# Side-chain changes in a nanobody designed against a bacterial cystatin domain

The target was a bacterial cystatin domain-containing protein: MSTKEATKPHVVGGWSAYHKLTPEDQKVFNEAMKGFVGVKYTPQSVSTQVVAGMNYRFKCIASMPPSEVEWEAIVEIFRPLNGAPYITGIIRL

The starting binder was a 121-residue nanobody: EVQLVESGGGLVQPGRSLTLSCAASGFSVQFAIMTWYRQAPGKQRELVAFIVVTRIHYADSVKGRFTISRDNAKNSIYLQMNSLRPEDTALYYCAAKPLDIRRGEEPYDYWGQGTQVTVSS

The predicted pose of the binder on its target:
Amino acid sequence: MSTKEATKPHVVGGWSAYHKLTPEDQKVFNEAMKGFVGVKYTPQSVSTQVVAGMNYRFKCIASMPPSEVEWEAIVEIFRPLNGAPYITGIIRL
Amino acid sequence: EVQLVESGGGLVQPGRSLTLSCAASGFSVQFAIMTWYRQAPGKQRELVAFIVVTRIHYADSVKGRFTISRDNAKNSIYLQMNSLRPEDTALYYCAAKPLDIRRGEEPYDYWGQGTQVTVSS
């Protein structure tokens, strides 16, 4: 029998206001989402939090082409100081 | 219902190999952060390896000896453990954090019961 446990937040500093992606933000998103299949997430804005590395929350328009249905989601990504960024969560709004 | 079932643990001699399996149900391993943890008696639980999408990470203590893999068709992950040492002795847990949750829901890590690995002469 499996058990479940609430995920603890890794917070060192505050989150920024949502803002336009910089080219570096876009690169982080692209690297973390590389190989992700099914739903297409198109980032619209991003909020960041400095930790030992960087936490990102990308506000995205989500879709599943060829369907024209869209919805909003937050894609959470962590970029460690040493290593490639990766997805840490997806929250459908 | 989410379930994670580990198997493949056992008693092995130092230097030998062992493969752990974790079979998942109730979600797709393809769309989750899948992690192996271990806990030795009297010690804190420590991360061994994780896989999410195409990203793989190993703890320094196992890098080069252990390999995590995922089989989406069998909805399972594996841990190939080579060159086992007495310090690898621990209860090994499979854990999952499914990626797609709805706003207002708590993000959960789901845990299996663990499979014991004992490395001794």

The site comprised the target's N-terminal segment (M1 to T7), a loop (K34 to G38), and a strand (Y86 to R92) with its neighbours. The binder's CDR1 and CDR2 met the loop and the beginning of that strand, while CDR3 paired with the backbones of both the strand and the N-terminal segment. Numbering is sequential along each chain, rather than by an antibody scheme.

All structures and binding changes were computed, not measured. Each round started from the best design so far.

## Round 1: I33K

The predicted binding outcome for I33K, compared with the starting design, was a loss. In CDR1, I33 had rested against target T88, whereas the lysine variant could not be placed reliably. A charge may have been unwelcome at this close contact, and isoleucine stayed.

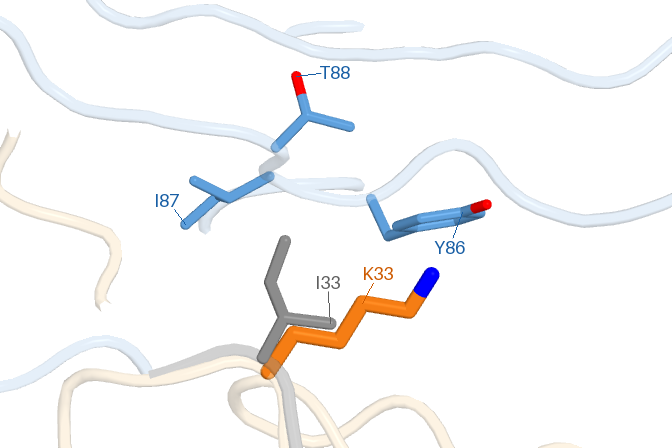
I33K is shown with the old side chain gray, the new one orange, and target Y86, I87 and T88 blue. Here and below, any dashes link polar atoms that lie close in one sampled model; a bond that most other predictions lack is treated as absent in the text.

## Round 2: V53Y

The binding outlook for V53Y was computed to be negative. V53 of CDR2 had fitted against target G35 and F36. Tyrosine was perhaps too bulky there, although no dependable structure emerged to show it. Valine was retained.

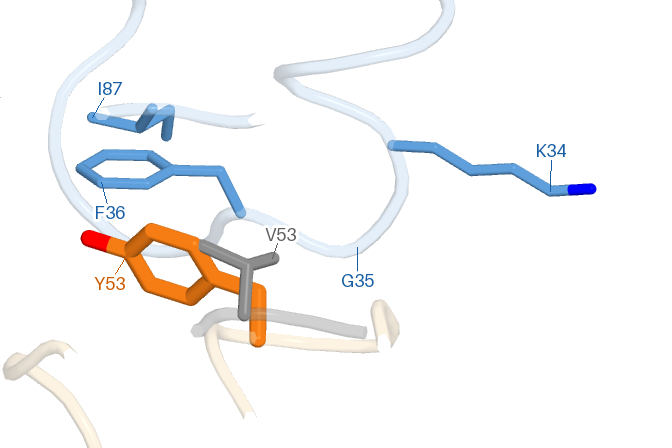
V53Y is shown beside target K34, G35, F36 and I87.

## Round 3: L99T and D109L

The variant carrying L99T and D109L was predicted to bind more weakly than the starting design. Binder L99 had made hydrophobic contact with target I87 and I90, while D109 had hydrogen-bonded to target T7 and the E5 backbone. The new binding geometry was uncertain, and neither mutation could be blamed separately. Both were dropped.

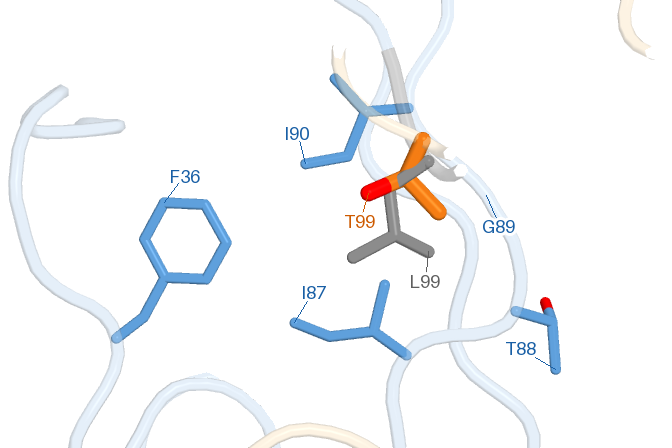
L99T is overlaid on the earlier design's pose, near target F36, I87 and I90.

## Round 4: D100E

When D100E was introduced, the modelled complex became far tighter. In CDR3, D100 had only grazed target I90 and R92, but E100 lay against both. Glutamate's extra methylene probably supplied the reach while keeping a negative charge near the arginine. The gain came despite lost packing between binder L99, P107 and Y108 and target I90, T7 and A6, respectively. D100E was carried forward.

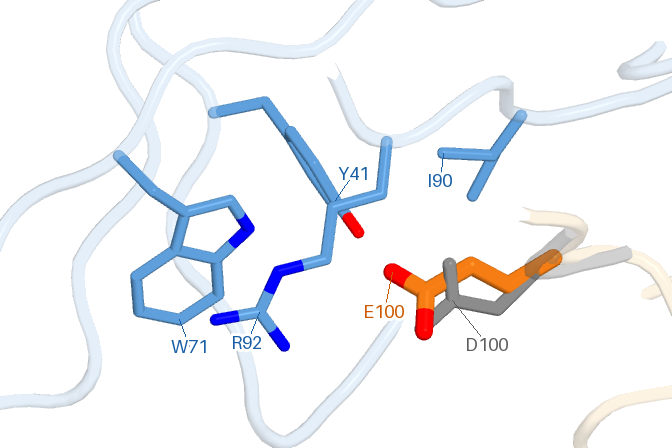
D100E is shown with target Y41, W71, I90 and R92.

## Round 5: D109T

With D109T, binding was expected to increase over the best design so far. In that design, D109 no longer held any steady contact, whereas T109 paired its backbone with that of target E5. Threonine's branched side chain favors extended conformations and may have steadied this pairing. D109T was kept alongside D100E.

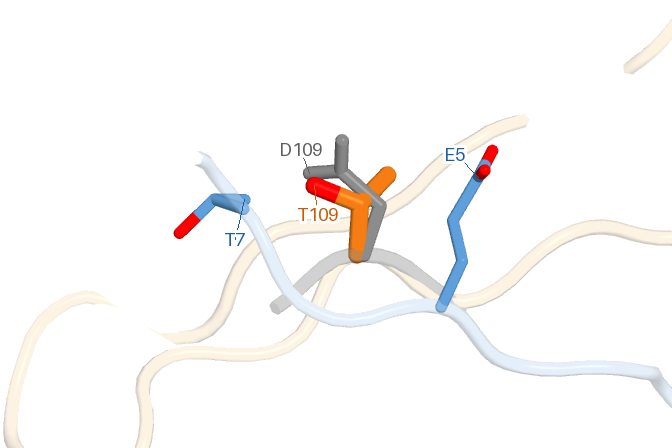
D109T is shown near target E5 and T7, with the old binder overlaid on the new pose.

## Round 6: K97H and P107H

Together, K97H and P107H were predicted to be detrimental to binding. Both positions preserved their hydrogen bonds to the target backbone, while H97 added contact with target T7 and H107 bonded to target E76. Other packing also appeared, but binder I33 lost target T88 and binder E100 lost target R92. These losses may have outweighed the additions, and the pair was discarded.

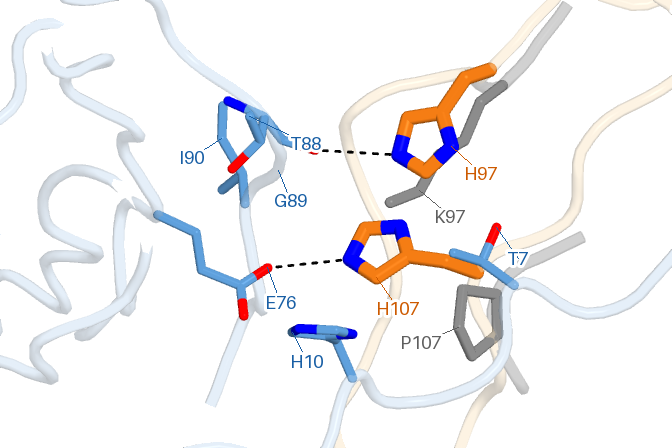
K97H and P107H are shown with target T7, E76, T88 and I90.

## Round 7: L99K

The computed outcome for L99K was a large loss of binding. L99 had leaned on target I87 and paired with the I90 backbone, but the variant had no reliable placement. Burying a charge in this nonpolar patch was probably costly, and leucine stayed.

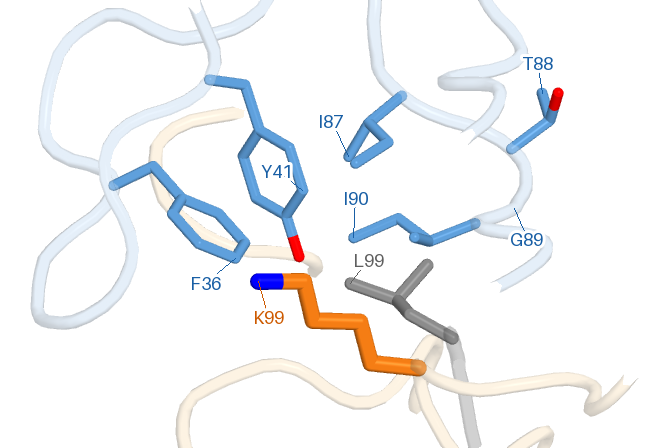
L99K is overlaid on the earlier design's pose, among target F36, Y41, I87 and I90.

## Round 8: L99T

For L99T alone, the predicted binding outlook was strongly negative. T99 preserved the backbone bond to target I90 but lost the packing against I87, and binder F31 lost contact with target F36. Backbone pairing apparently could not make up for a shorter, more polar side chain. The mutation was rejected.

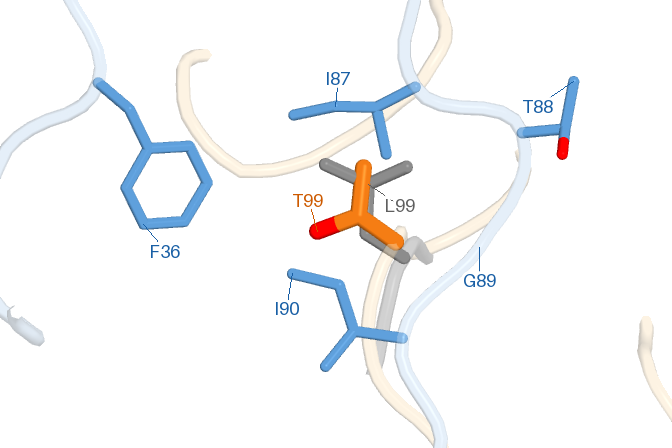
L99T is shown with target F36, I87, T88 and I90.

## Round 9: R103P

Modelled binding of the R103P variant was weaker than that of the best design so far. P103 touched target R92 and L93 but lacked the backbone hydrogen bond that R103 had made to R92. Proline has no amide hydrogen to donate, which may have mattered in this background. Arginine remained.

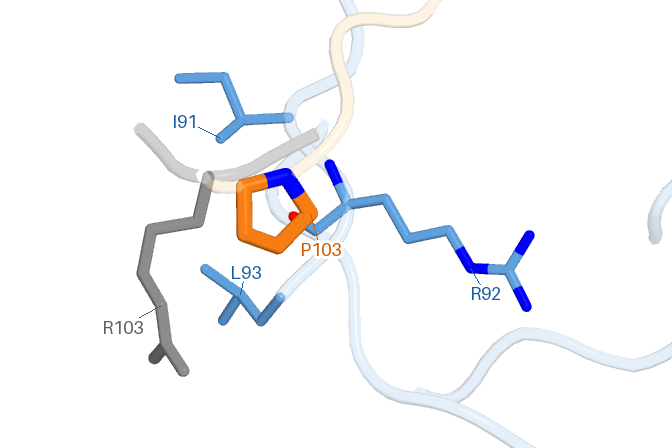
R103P is shown beside target I91, R92 and L93.

## Round 10: L99A

When L99A was introduced, the predicted complex was much weaker. No trustworthy arrangement was obtained, but alanine's methyl group was presumably too short to replace leucine against target I87. Since alanine is nonpolar, this suggested that size mattered as well as hydrophobicity. L99 was kept.

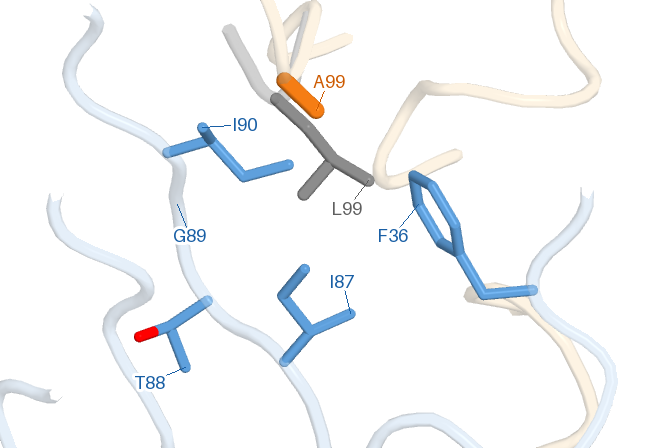
L99A is overlaid on the earlier design's pose, near target F36, I87 and I90.

## Round 11: I101W

With I101W, binding was expected to decrease. Tryptophan preserved isoleucine's contact with target I91 and its backbone bonds to I90 and R92, and also reached G89. However, binder K97 lost its bond to target T88, and binder E100 lost contact with target R92. The large ring may have displaced its neighbours, and it was not adopted.

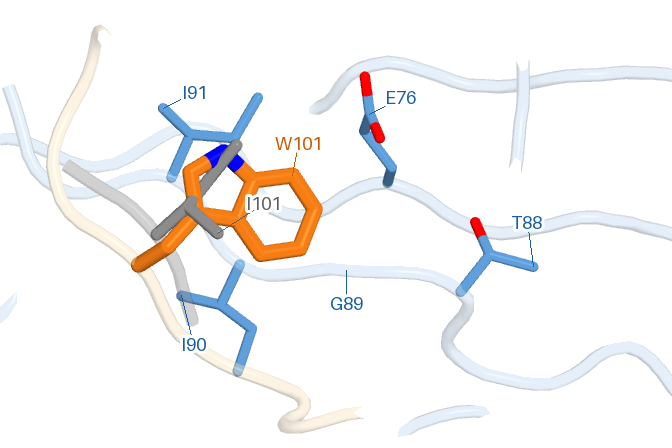
I101W is shown with target G89, I90 and I91.

## Round 12: F31Y and P107Y

F31Y and P107Y together were predicted to benefit binding. Y31 still lay against target F36 and exchanged packing on V37 for a hydrogen bond to its backbone. Y107 kept proline's backbone bond to target T7, settled against E76 and G89, and hydrogen-bonded to E76 and the I90 backbone. A ring tipped with a hydroxyl plausibly suited these partly polar surfaces, although the credit could not be divided. Both mutations were carried forward.

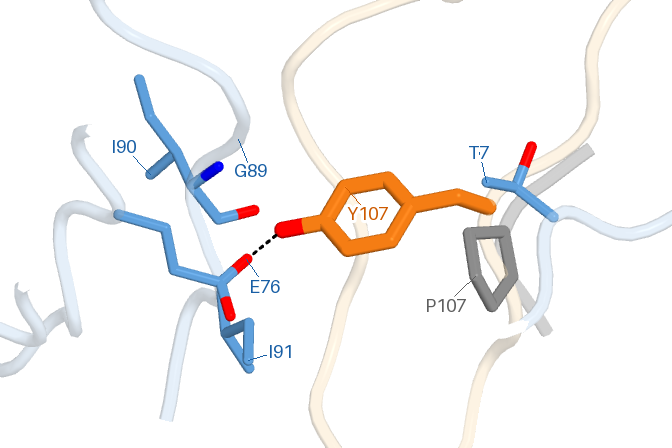
P107Y is shown with target T7, E76, G89 and I90.

## Round 13: Y107A

Against the best design so far, the computed outcome for Y107A was a loss of binding. Alanine retained the backbone bond to target T7 but gave up the contacts with E76, G89 and I90. This single change indicated that the tyrosine side chain contributed, and Y107 stayed.

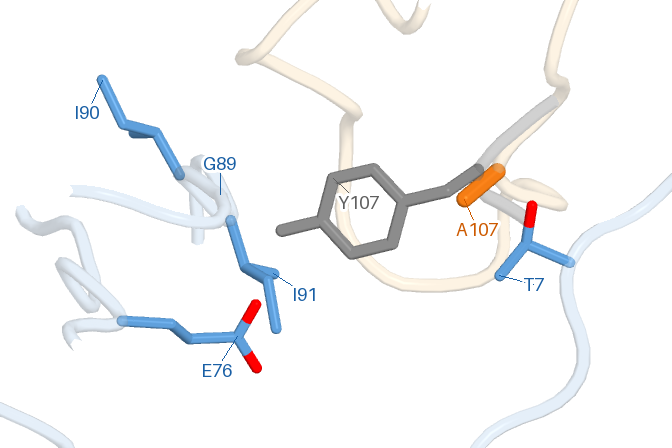
Y107A is shown with target T7, E76, G89 and I90.

## Round 14: R55H and R103P

The predicted binding outlook for R55H with R103P was roughly neutral. H55 stayed against target Y86 but replaced arginine's bond to the A84 backbone with simple packing. P103 again lacked the bond to target R92, this time touching I91 and L93. The contacts did not reveal whether H55 or the changed background offset proline's earlier cost. Neither mutation was kept.

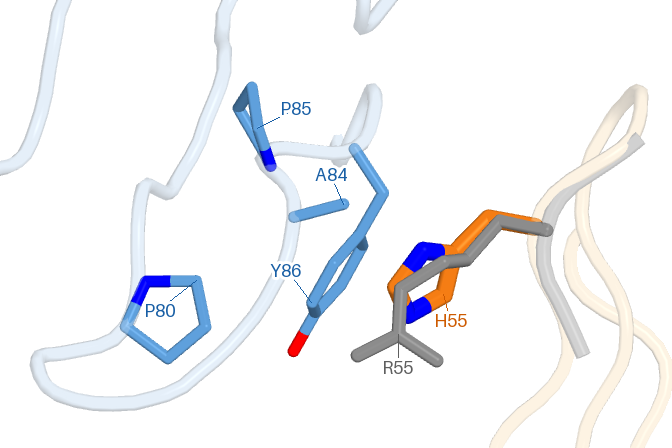
R55H is shown beside target P80, A84 and Y86.

## Round 15: R55Y and Y110D

The variant with R55Y and Y110D was predicted to bind more weakly than the best design so far. Y55 touched target A84 and Y86 without arginine's hydrogen bond, and D110 lost tyrosine's contact with target K4. Binder Y108 also parted from target E5 and A6, suggesting a looser hold on the N-terminal segment. The effects were not separable, and both mutations were dropped.

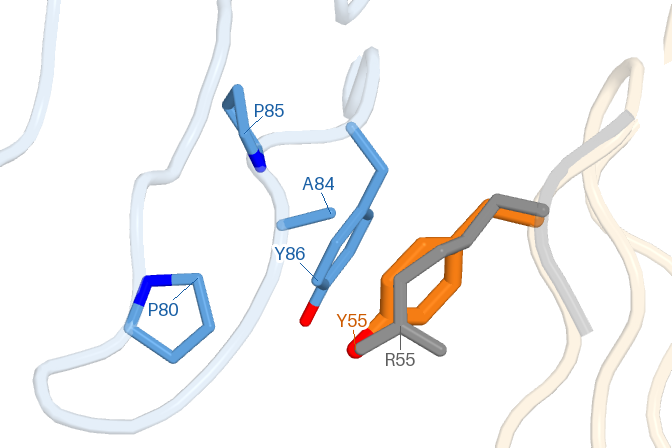
R55Y is shown beside target P80, A84 and Y86.

## Round 16: Y107T and Y110M

When Y107T and Y110M were introduced, the modelled complex became far weaker. The tyrosines had engaged target residues including E76 and K4, respectively, but neither replacement held a stable contact. Binder Y108 also lost target E5, and binder T109 lost a bond to target T7. Removing both rings may have loosened this whole stretch of CDR3, and the pair was rejected.

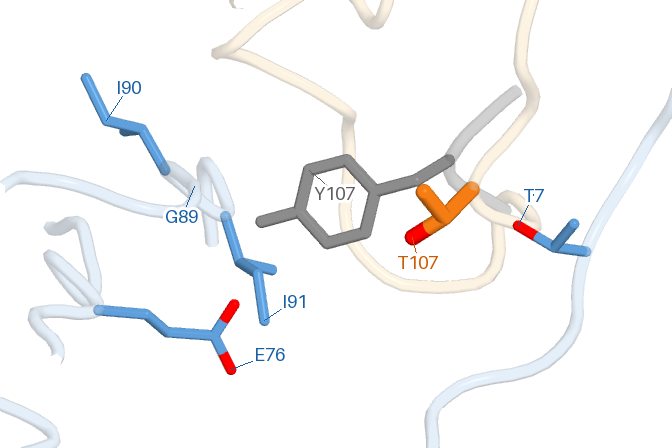
Y107T is shown with target T7, E76, G89 and I90.

## The resulting design

The best design overall combined F31Y, D100E, P107Y and D109T: EVQLVESGGGLVQPGRSLTLSCAASGFSVQYAIMTWYRQAPGKQRELVAFIVVTRIHYADSVKGRFTISRDNAKNSIYLQMNSLRPEDTALYYCAAKPLEIRRGEEYYTYWGQGTQVTVSS

It was predicted to bind far better than the starting design, and its interface was modelled with confidence.

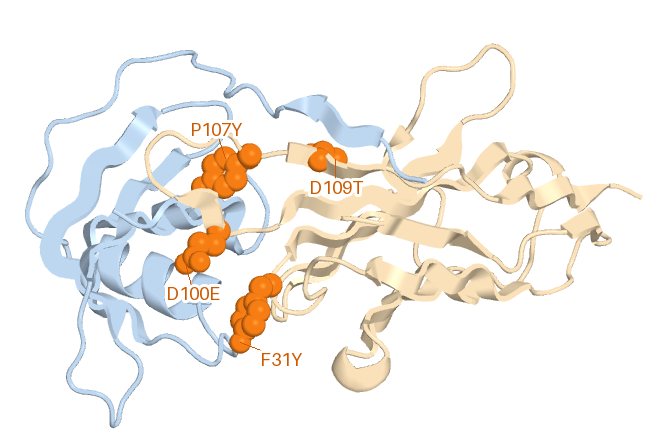
The final complex is shown with the target pale blue, the binder pale orange, and the mutated side chains as orange spheres.

## What this target wants from a binder

The predictions favored a CDR3 that paired with the target backbone at I90 and R92 on one side and E5 and T7 on the other. Along the first stretch, they preferred a sizeable hydrophobic leucine at binder position 99, the longer acid at 100, and isoleucine over tryptophan at 101. Along the second, they preferred tyrosine at 107, facing target E76, and threonine at 109. Binder tyrosines at 31 and 110 were supported only by paired mutations, while compact nonpolar residues suited 33 and 53.

The predictions argued most strongly against shortening or charging binder L99, or removing Y107 and Y110 together. They also disfavored lysine at 33, bulky rings at 53 and 101, and proline at 103 as a lone change.